# Reading an Antibody Interface on a CRM Domain

The target is a CRM domain-containing protein from Betaproteobacteria, and the sequence shown may be one domain of it. The binder is an antibody Fv, a heavy and a light variable domain, numbered sequentially along each chain.

Target sequence: MMLNNKQIKALKAEAHHLKTTVSIGSKGITNQVISEITNTINFHELIKIQIQSDTKEDRLKIAKEICQATESEFVQLIGKQAVIFKRKDEESKFSI

Starting binder, heavy then light: VH: DVQLQESGPSLVKPSQTLSLTCSVTGDSVSRRTWSWIRKFPGNRLEYMGYVDYSGSTYYNPSLKSRISITRDTSKNQYYLDLNSVTTEDTATYYCANSNLNYWGQGTLVTVSA VL: DIVLTQSPATLSVTPGNSVSLSCRASQSVEVWLHWYQQKSHESPRLLIKYIDVLMSGIPSRFSGSGSGTDFTLSINSVETEDFGMYFCQQGADDPPTFGGGTKLEIK

The predicted pose of the binder on its target:
């Protein structure tokens, strides 16, 4: 699911208040990390993750790979923090 | 798993309303955002608009007040109405999901006298 | 509206050779740049989202690169099934817009 511009702006506004829920260290994307992110995003829908990588290009690549693996959508990357979104089919907290 | 199918007339006269139906299977019209896109002769694609899960709509300003997108959740269908058509509205019309990765097969609509 | 300009309009290639297709945006689209393939009498097929993320089922000979306003779709060792139209699409600003397309054809 790709987000349109209205959806992206709304999610960025909501994400402003989020605290980091999952961190990705030097080992990168592992099956355990993907499972943790999947459980967390299925519950919260909009989450902030921290990516410990030296360059913005690497952090963006990692964020996109996570989105592909968890079937979630990229919202933003600011510094080492990435925001990703996956809307529930039922009882979503988001009107998007 | 999601399938979309356009239906409607292939020929419409100028000044009339072009009306198309998109039938959706494998997902619920009431739970997603659904789009209409058209492709003109010469391969130019234009995003026309969407209807979201709440029934709210977005329309491309290029179509102004000529466009209406509606839905019937009991039939699992959504619709395109384009008013006051001209020959410049001749195009292949596609329905698609919100992230544009599931498309109908497309239906050619010709506007001519 | 954000204008996407694709070049070349037509690209002739012998199967087995590699090609690059260009898409330039009139203003930054950040990561919200996607690539579609459309073969004759078929609907568009999403190949790559977010500049460089390959969709499931798309062969690894396809790749995307670029940033901001300049983007490239690369096809390494073109196969006969790859001939057709290629479109870029931006979702950064409303309305979403498409490039004019590049036709990839056999030389």
């Amino acid at each position: 699911m790709m987000l349109n511009n209205k959806q992206i702006k709304a999610l960025k506004a909501e994400a402003h208040h989020l605290k980091t829920t999952v961190s990705i260290g030097s080992k990168g994307i592992t099956n355990q990390v993907i499972s943790e992110i999947t459980n967390t995003i299925n519950f919260h829908e909009l989450i902030k993750i921290q990516i410990q990588s030296d360059t913005k290009e690497d952090r963006l690549k990692i964020a996109k790979e996570i989105c592909q693996a968890t079937e979630s959508e990229f919202v933003q990357l600011i510094g080492k923090q990435a925001v990703i979104f996956k809307r529930k089919d039922e009882e979503s907290k988001f009107s998007i | 798993d999601v399938q979309l199918q356009e239906s409607g007339p292939s020929l419409v006269k100028p000044s009339q309303t072009l009306s198309l139906t998109c039938s959706v299977t494998g997902d619920s019209v009431s739970r997603r955002t659904w789009s209409w896109i058209r492709k003109f002769p010469g391969n130019r694609l234009e995003y026309m608009g969407y209807v979201d899960y709440s029934g709210s709509t977005y329309y491309n300003p290029s179509l102004k007040s000529r466009i209406s997108i509606t839905r019937d959740t009991s039939k699992n269908q959504y619709y395109l109405d384009l008013n006051s058509v001209t020959t410049e509205d001749t195009a292949t019309y596609y329905c698609a999901n919100s992230n544009l990765n599931y498309w109908g097969q497309g239906t050619l609509v010709t506007v001519s006298a | 509206d954000i204008v996407l300009t694709q070049s070349p309009a037509t690209l002739s290639v012998t199967p087995g050779n590699s090609v690059s297709l260009s898409c330039r945006a009139s203003q930054s689209v950040e990561v919200w740049l996607h690539w579609y393939q459309q073969k004759s009498h078929e609907s568009p097929r999403l190949l790559i989202k977010y500049i460089d993320v390959l969709m499931s089922g798309i062969p690894s000979r396809f790749s995307g690169s670029g940033s901001g306003t300049d983007f490239t779709l690369s096809i390494n060792s073109v196969e006969t099934e790859d001939f057709g139209m290629y479109f870029c699409q931006q979702g950064a600003d409303d309305p979403p817009t498409f490039g004019g397309g590049t036709k990839l054809e056999i030389k």

No laboratory measurement stands behind what follows: the structures are computed, and each effect is called from how a structure prediction model scores the interface.

The site combines the target's first residues, Met1 to Ile8, with a helical stretch around Lys64 and Gln68, a strand at Glu73 to Val75, and loops carrying Arg87, Asp89, Glu90, Ser95 and Ile96. It is a mixed surface: greasy at the methionines, Ile8 and Phe74, and charged around them.

In the starting model the heavy chain covers the loops and the first residues. Heavy Arg31 and Arg32 pair with the acids Glu90 and Asp89, though Arg32 also lies near target Arg87, a like charge. Heavy Tyr53 meets Ser95 and Ile96, and heavy Asn99 meets Met1 and Met2. The light chain covers the rest: Val31 and Trp32 sit on the greasy patch around Phe74, Lys49 and Tyr50 reach Glu73, and Asp52 pairs with Lys64.

## Round 1: heavy Tyr58 to Phe, light Glu30 to Asp, light Gly91 to Ser

Heavy Tyr58, in CDR-H2, and light Glu30, in CDR-L1, have no steady contact with the target. Light Gly91, in CDR-L3, only grazes target Asn5 and Ile8.

Together the three edits make a poorer predicted binder, and the starting design remains the best design so far. The model gives no reliable placement for the variant, so its new contacts cannot be read. With so little contact lost, the interface does not explain the drop.

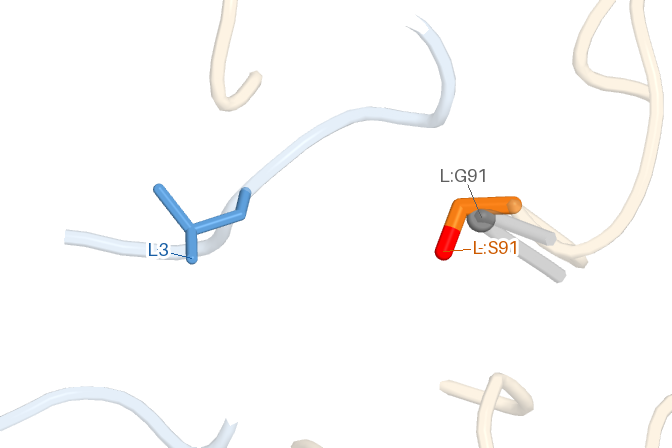
Close-up of light Gly91 to Ser near target Leu3, with the old side chain in gray, the new one in orange and the target's residue in blue. Each close-up shows one of several predicted models, with close polar atoms joined by dashes; the text counts only contacts that most of the models share.

## Round 2: light Asp52 to Asn

Light Asp52, in CDR-L2, forms a salt bridge with target Lys64. Asparagine is almost the same size but carries no charge.

This single edit is expected to hurt, and the best design so far is unchanged. The variant's pose is too uncertain to show what Asn52 touches. The likely reason is the missing negative charge, without which there is no salt bridge to Lys64.

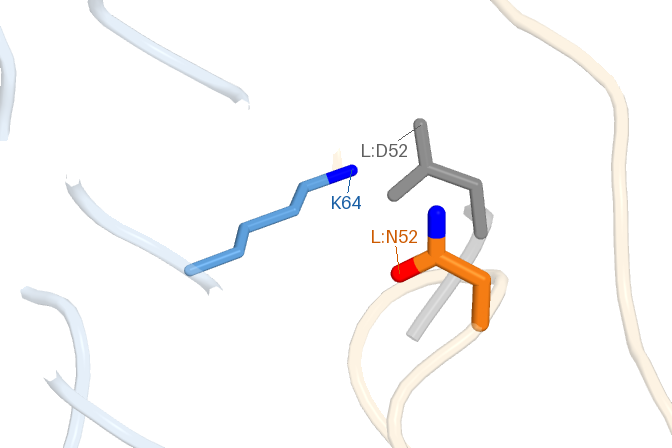
Close-up of light Asp52 to Asn beside target Lys64.

## Round 3: heavy Tyr50 to Arg, heavy Asn99 to Phe

Heavy Tyr50, in CDR-H2, lightly brushes target Asn4 and Lys6. Heavy Asn99, in CDR-H3, lies against Met1 and Met2.

Predicted affinity is lower for the pair, so the best design so far stands. No trustworthy contacts emerge for either new residue. Arginine would bring a positive charge toward Lys6, which may be part of the problem, but the two edits cannot be separated.

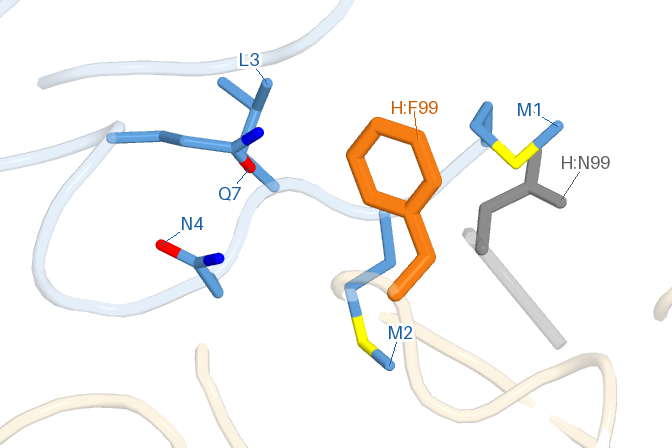
Close-up of heavy Asn99 to Phe, with target residues Met1, Met2, Leu3, Asn4 and Gln7.

## Round 4: heavy Arg31 to Ser, light Gly91 to Ser, light Asp94 to Ser

Heavy Arg31, in CDR-H1, has a salt bridge with target Glu90, and its side chain hydrogen-bonds to the backbone of Asp89. Light Gly91 and Asp94, both in CDR-L3, make slight contact around Asn5.

The combination is predicted to weaken binding, and the best design so far is kept. Its pose cannot be relied on for contacts. Serine at heavy 31 cannot form the charge pair with Glu90, but three simultaneous edits leave open how much that matters.

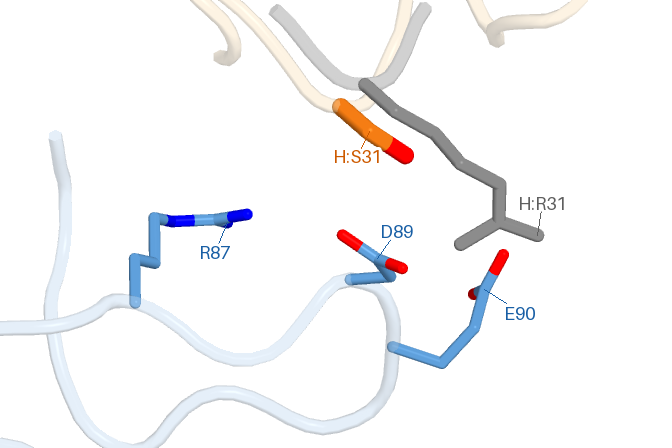
Close-up of heavy Arg31 to Ser, with target residues Arg87, Asp89 and Glu90.

## Round 5: heavy Arg31 to Val, heavy Asn99 to His, light Asp52 to Gly

All three old residues make real contacts: heavy Arg31 with Asp89 and Glu90, heavy Asn99 with Met1 and Met2, and light Asp52 with Lys64.

The result is a predicted loss, and the best design so far does not change. Again the model commits to no clear placement. Glycine at light 52 has no charge to offer Lys64, which probably contributes, as it would for asparagine there. The shares of the other two edits remain unknown.

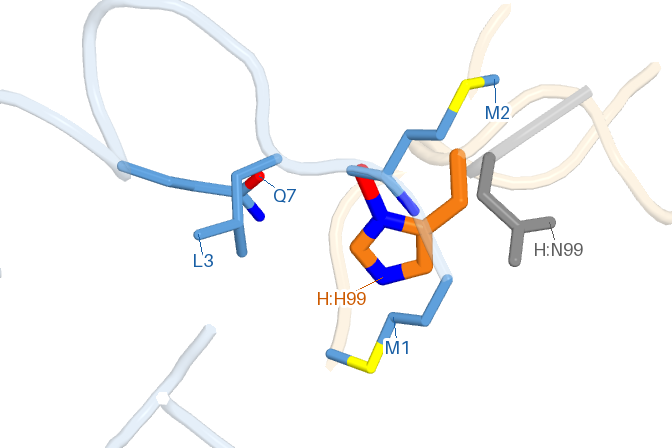
Close-up of heavy Asn99 to His, with target residues Met1, Met2, Leu3 and Gln7.

## Round 6: light Tyr50 to Lys, light Gly91 to Gln

Light Tyr50, in CDR-L2, makes two hydrogen bonds, one from its backbone to target Lys64 and one to Glu73. Light Gly91 grazes Asn5 and Ile8.

The double edit is a poorer predicted binder, leaving the best design so far in place. Its new contacts are not resolved. One plausible cost is that lysine places a positive charge near Lys64, though Glu73 is also close, and glutamine at 91 may have its own effect.

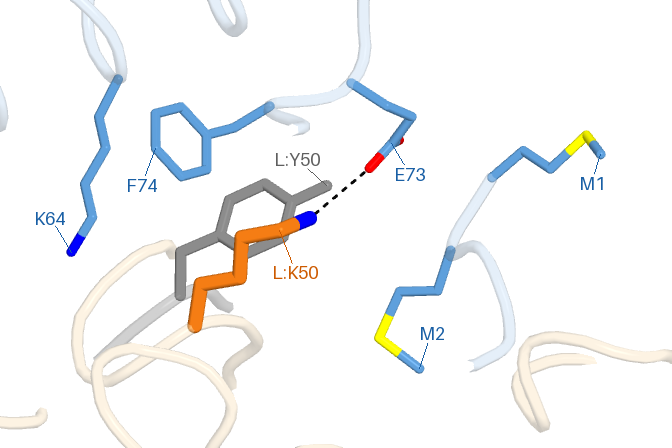
Close-up of light Tyr50 to Lys, with target residues Met1, Met2, Lys64, Glu73 and Phe74.

## Round 7: heavy Tyr53 to Ile, heavy Asn99 to Ala

The side chain of heavy Tyr53, in CDR-H2, hydrogen-bonds to the backbone of target Ser95 and rests against Ser95 and Ile96. Heavy Asn99 still lies against Met1 and Met2.

Here the model predicts a large gain, and this double variant becomes the best design so far. Ile53 keeps its contact with Ser95 and Ile96 but gives up the hydrogen bond. Ala99 now touches Met2 alone, and light Asp94 gains a hydrogen bond to Asn5. Both new side chains are apolar, which may suit Ile96 and Met2, but the pair was not tested apart.

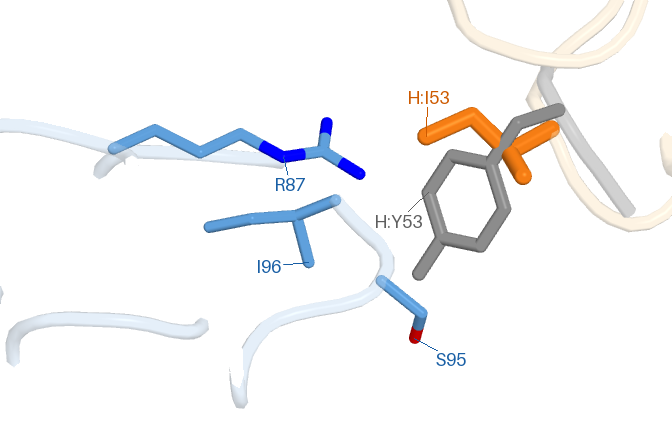
Close-up of heavy Tyr53 to Ile, with the old binder laid onto the new pose and target residues Arg87, Ser95 and Ile96 shown.

## Round 8: heavy Ile53 to Tyr, light Val31 to Leu

The first edit restores the starting residue at heavy 53, where isoleucine now covers Ser95 and Ile96. The second enlarges light Val31, in CDR-L1, which sits against target Leu60 and Phe74.

Binding is predicted to weaken greatly, so the Round 7 design remains the best design so far. No dependable pose is available for either replacement. Leucine is as greasy as valine, so any fault there would more likely lie in size or shape than in polarity.

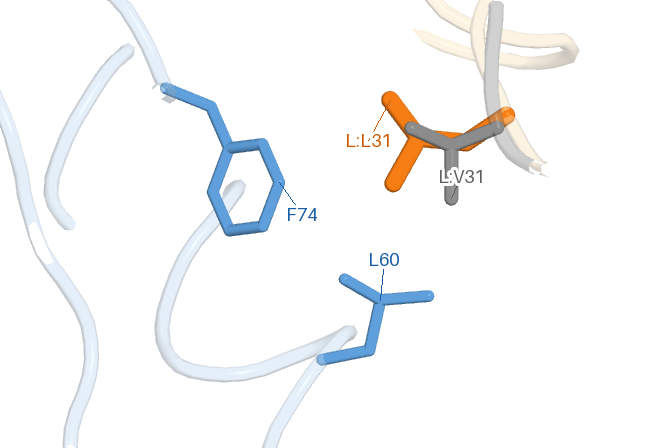
Close-up of light Val31 to Leu, with target residues Leu60 and Phe74.

## Round 9: heavy Ile53 to Lys, light Gly91 to Leu

Heavy Ile53 still covers Ser95 and Ile96, and light Gly91 has only a faint contact with Asn5.

These edits are expected to hurt, and the best design so far is retained. This time the contacts can be read. Lys53 hydrogen-bonds to the backbone of Ser95 and touches that residue, but loses Ile96 and comes near Arg87. Leu91 reaches Met2, while light Leu46 loses its own contact with Met2 and light Asp94 its hydrogen bond to Asn5. Like charges at Lys53 and Arg87 probably count against the design.

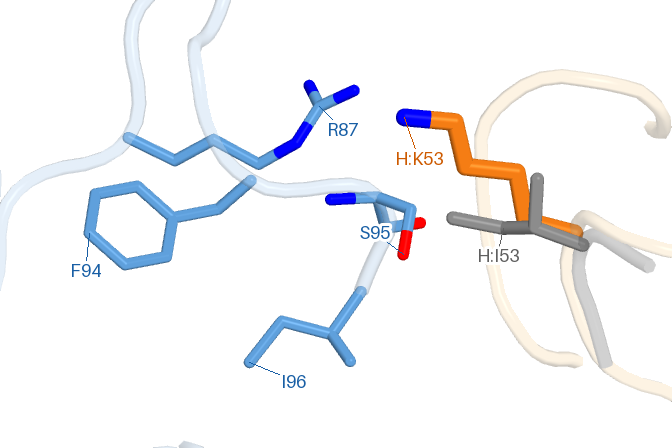
Close-up of heavy Ile53 to Lys, with target residues Arg87, Phe94, Ser95 and Ile96.

## Round 10: heavy Arg31 to Tyr, light Asp52 to Tyr

In the current model heavy Arg31 makes only light contact with Arg87 and Asp89. Light Asp52 keeps its salt bridge with Lys64.

Predicted affinity is much lower, and the best design so far stays put. The new tyrosines have no reliable placement. At light 52, tyrosine is bulky and lacks the negative charge that pairs with Lys64, a likely part of the loss.

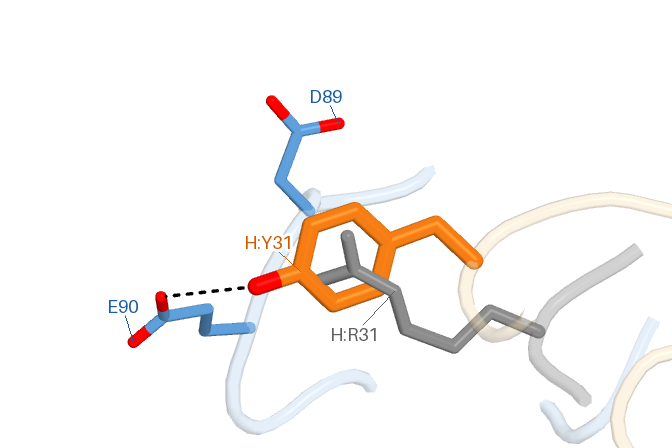
Close-up of heavy Arg31 to Tyr, with target residues Asp89 and Glu90.

## Round 11: heavy Arg32 to Lys, light Asp94 to Ser

Heavy Arg32, in CDR-H1, lies close to the like-charged target Arg87. Light Asp94 touches Asn5 and hydrogen-bonds to it.

The pair makes a poorer predicted binder, so the best design so far holds. Lys32 has only a passing contact with Arg87, and Ser94 keeps the hydrogen bond to Asn5 but loses the closer packing. These changes are small, and they do not clearly account for the result.

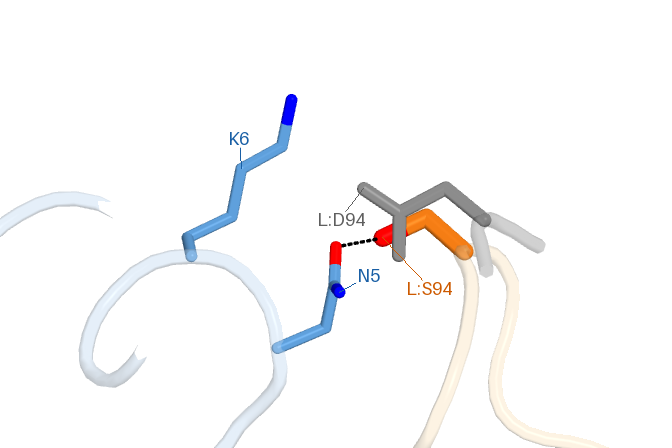
Close-up of light Asp94 to Ser, with target residues Asn5 and Lys6.

## Round 12: heavy Asn101 to Asp, light Ala92 to Ser, light Asp93 to Glu

Heavy Asn101, in CDR-H3, just meets target Met1. Light Ala92 and Asp93, in CDR-L3, have equally slight contact with Asn5.

The triple edit is predicted to strengthen binding by a wide margin and becomes the best design so far. Asp101 now lies against Met1 and Met2, and its side chain hydrogen-bonds to the backbone of Met2. Heavy Val2, Arg32 and Trp34 also gather on Met1. In exchange, heavy Tyr50 loses Lys6 and light Asp94 its hydrogen bond to Asn5. The two light-chain replacements touch no more than before, so the visible gains center on heavy 101, although no variant isolates it.

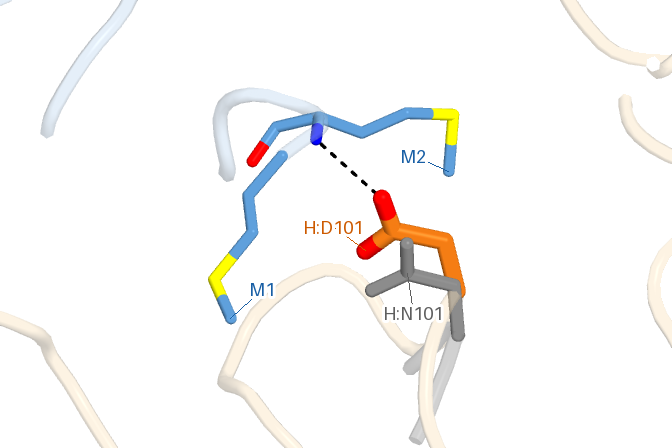
Close-up of heavy Asn101 to Asp, with target residues Met1 and Met2.

## Round 13: heavy Arg31 to Gln, light Trp32 to Leu

Heavy Arg31 now has a salt bridge with Glu90, a side-chain hydrogen bond to the backbone of Asp89 and a backbone hydrogen bond to Arg87. Light Trp32, in CDR-L1, spreads over Ile8, Phe74 and Val75.

A large predicted loss follows, and the Round 12 design is still the best design so far. Gln31 keeps only a hydrogen bond to Arg87, Leu32 reaches only Ile8, and heavy Trp34 loses Met1. Leucine is smaller than tryptophan and not aromatic, so it likely covers the greasy patch less well.

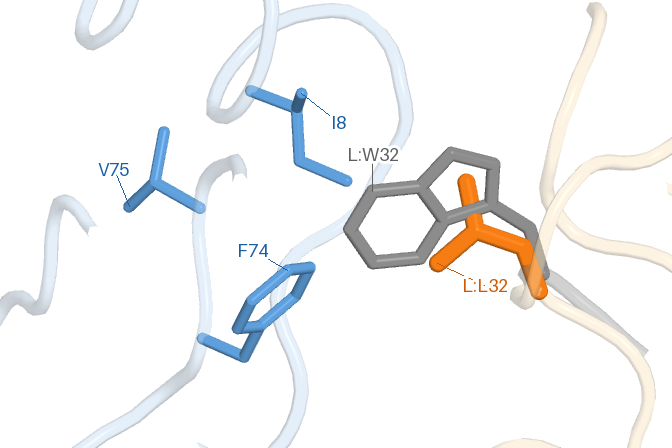
Close-up of light Trp32 to Leu, with target residues Ile8, Phe74 and Val75.

## Round 14: heavy Thr33 to Pro

Heavy Thr33, in CDR-H1, has only marginal contact with target Asn4 and Gln7.

This lone edit is a better predicted binder, by a plain margin, and it becomes the best design so far. Pro33 now rests against Gln7. That added contact is a modest but reasonable explanation, and proline's rigidity may also help to hold the loop.

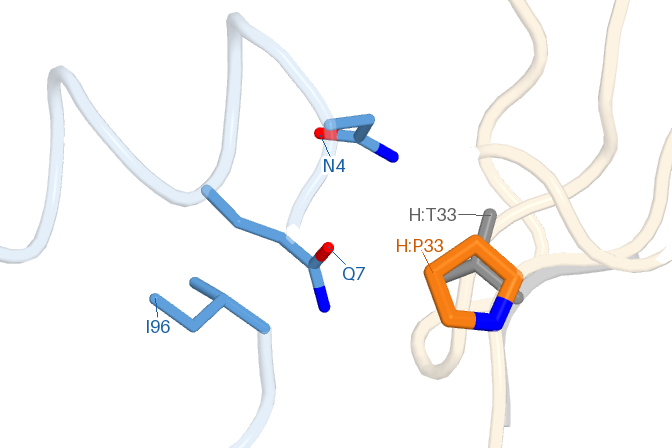
Close-up of heavy Thr33 to Pro, with target residues Asn4, Gln7 and Ile96.

## Round 15: heavy Arg31 to Asn

In the current model heavy Arg31 has one clear contact, its salt bridge with Glu90.

Predicted affinity is essentially unchanged, and the best design so far is left as it was. Asn31 gives up the salt bridge, while its backbone hydrogen-bonds to Arg87. The new bond may offset the lost one, which would make the charge at this position useful but not essential.

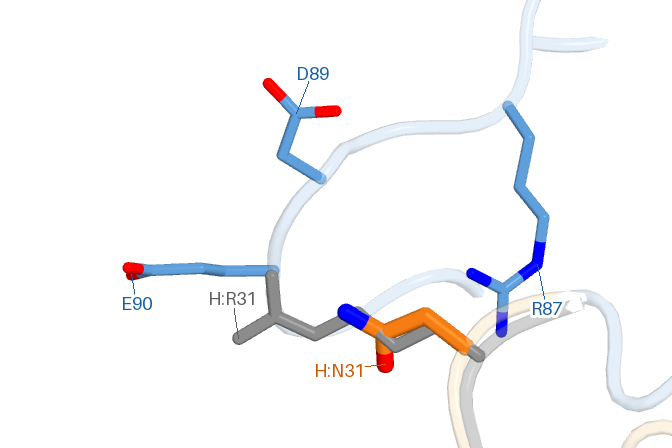
Close-up of heavy Arg31 to Asn, with target residues Arg87, Asp89 and Glu90.

## Round 16: heavy Asp52 to Ser, light Asp52 to Glu, light Ser92 to Leu

Two different residues share the number 52. Heavy Asp52, in CDR-H2, has a salt bridge with target Lys6, and light Asp52 has one with Lys64. Light Ser92 scarcely meets Asn5.

The three edits together are predicted to weaken binding severely, and the best design so far is not replaced. The variant's contacts cannot be read with confidence. Serine removes the charge facing Lys6, a probable cost. Glutamate keeps its charge but is longer, and its share is unclear.

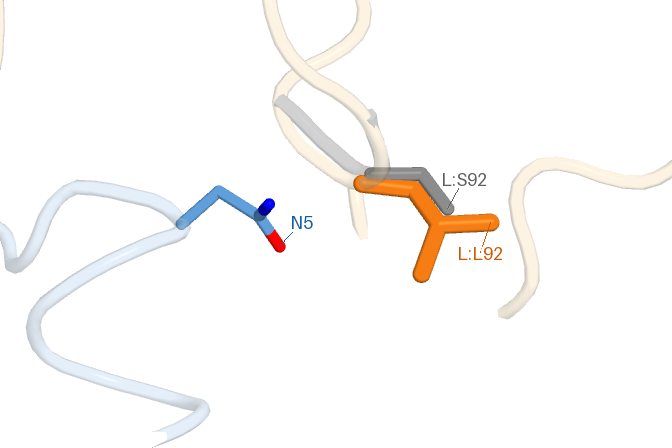
Close-up of light Ser92 to Leu near target Asn5, with the variant laid onto the earlier design's pose.

## The final design

The best design overall is the one from Round 14. It differs from the start by heavy Thr33 to Pro, Tyr53 to Ile, Asn99 to Ala and Asn101 to Asp, and by light Ala92 to Ser and Asp93 to Glu. It is predicted to bind far better than the start, and its modelled interface is confident.

Final binder, heavy then light: VH: DVQLQESGPSLVKPSQTLSLTCSVTGDSVSRRPWSWIRKFPGNRLEYMGYVDISGSTYYNPSLKSRISITRDTSKNQYYLDLNSVTTEDTATYYCANSALDYWGQGTLVTVSA VL: DIVLTQSPATLSVTPGNSVSLSCRASQSVEVWLHWYQQKSHESPRLLIKYIDVLMSGIPSRFSGSGSGTDFTLSINSVETEDFGMYFCQQGSEDPPTFGGGTKLEIK

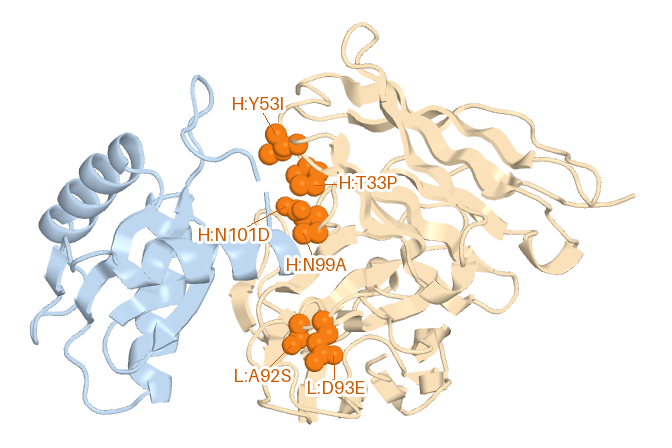
The whole final complex, with the target in pale blue, the binder in pale orange and the side chains that differ from the start as orange spheres.

## What this target wants from a binder

The predictions favor matching each part of the surface in kind. Opposite Lys64, they favor aspartate at light 52. Asparagine alone is predicted to hurt, and glycine, tyrosine and glutamate all appear in poorer combinations. Heavy Asp52 seems to play a similar part opposite Lys6, though its only replacement came with other edits.

At the target's first residues, a small apolar alanine at heavy 99 and an aspartate at heavy 101 belong to the favored designs, while phenylalanine and histidine at 99 appear only in poorer ones. Proline at heavy 33 has the clearest support, having been tested alone.

Beside Ser95 and Ile96, isoleucine at heavy 53 looks preferable to tyrosine or lysine, and a positive charge there risks crowding Arg87. On the greasy patch of Ile8, Phe74 and Val75, the wide aromatic Trp32 of the light chain is worth keeping, as is light Val31 beside it, though each was changed only in company.

Heavy Arg31 is more forgiving: asparagine serves about as well, while the poorer results with other residues there all came with further edits. Light Gly91 is best left alone, since serine, glutamine and leucine each appear only in poorer combinations. Light Tyr50, with its hydrogen bonds to Lys64 and Glu73, also merits caution. All of this is what the model expects, and whether any of these designs binds remains unknown.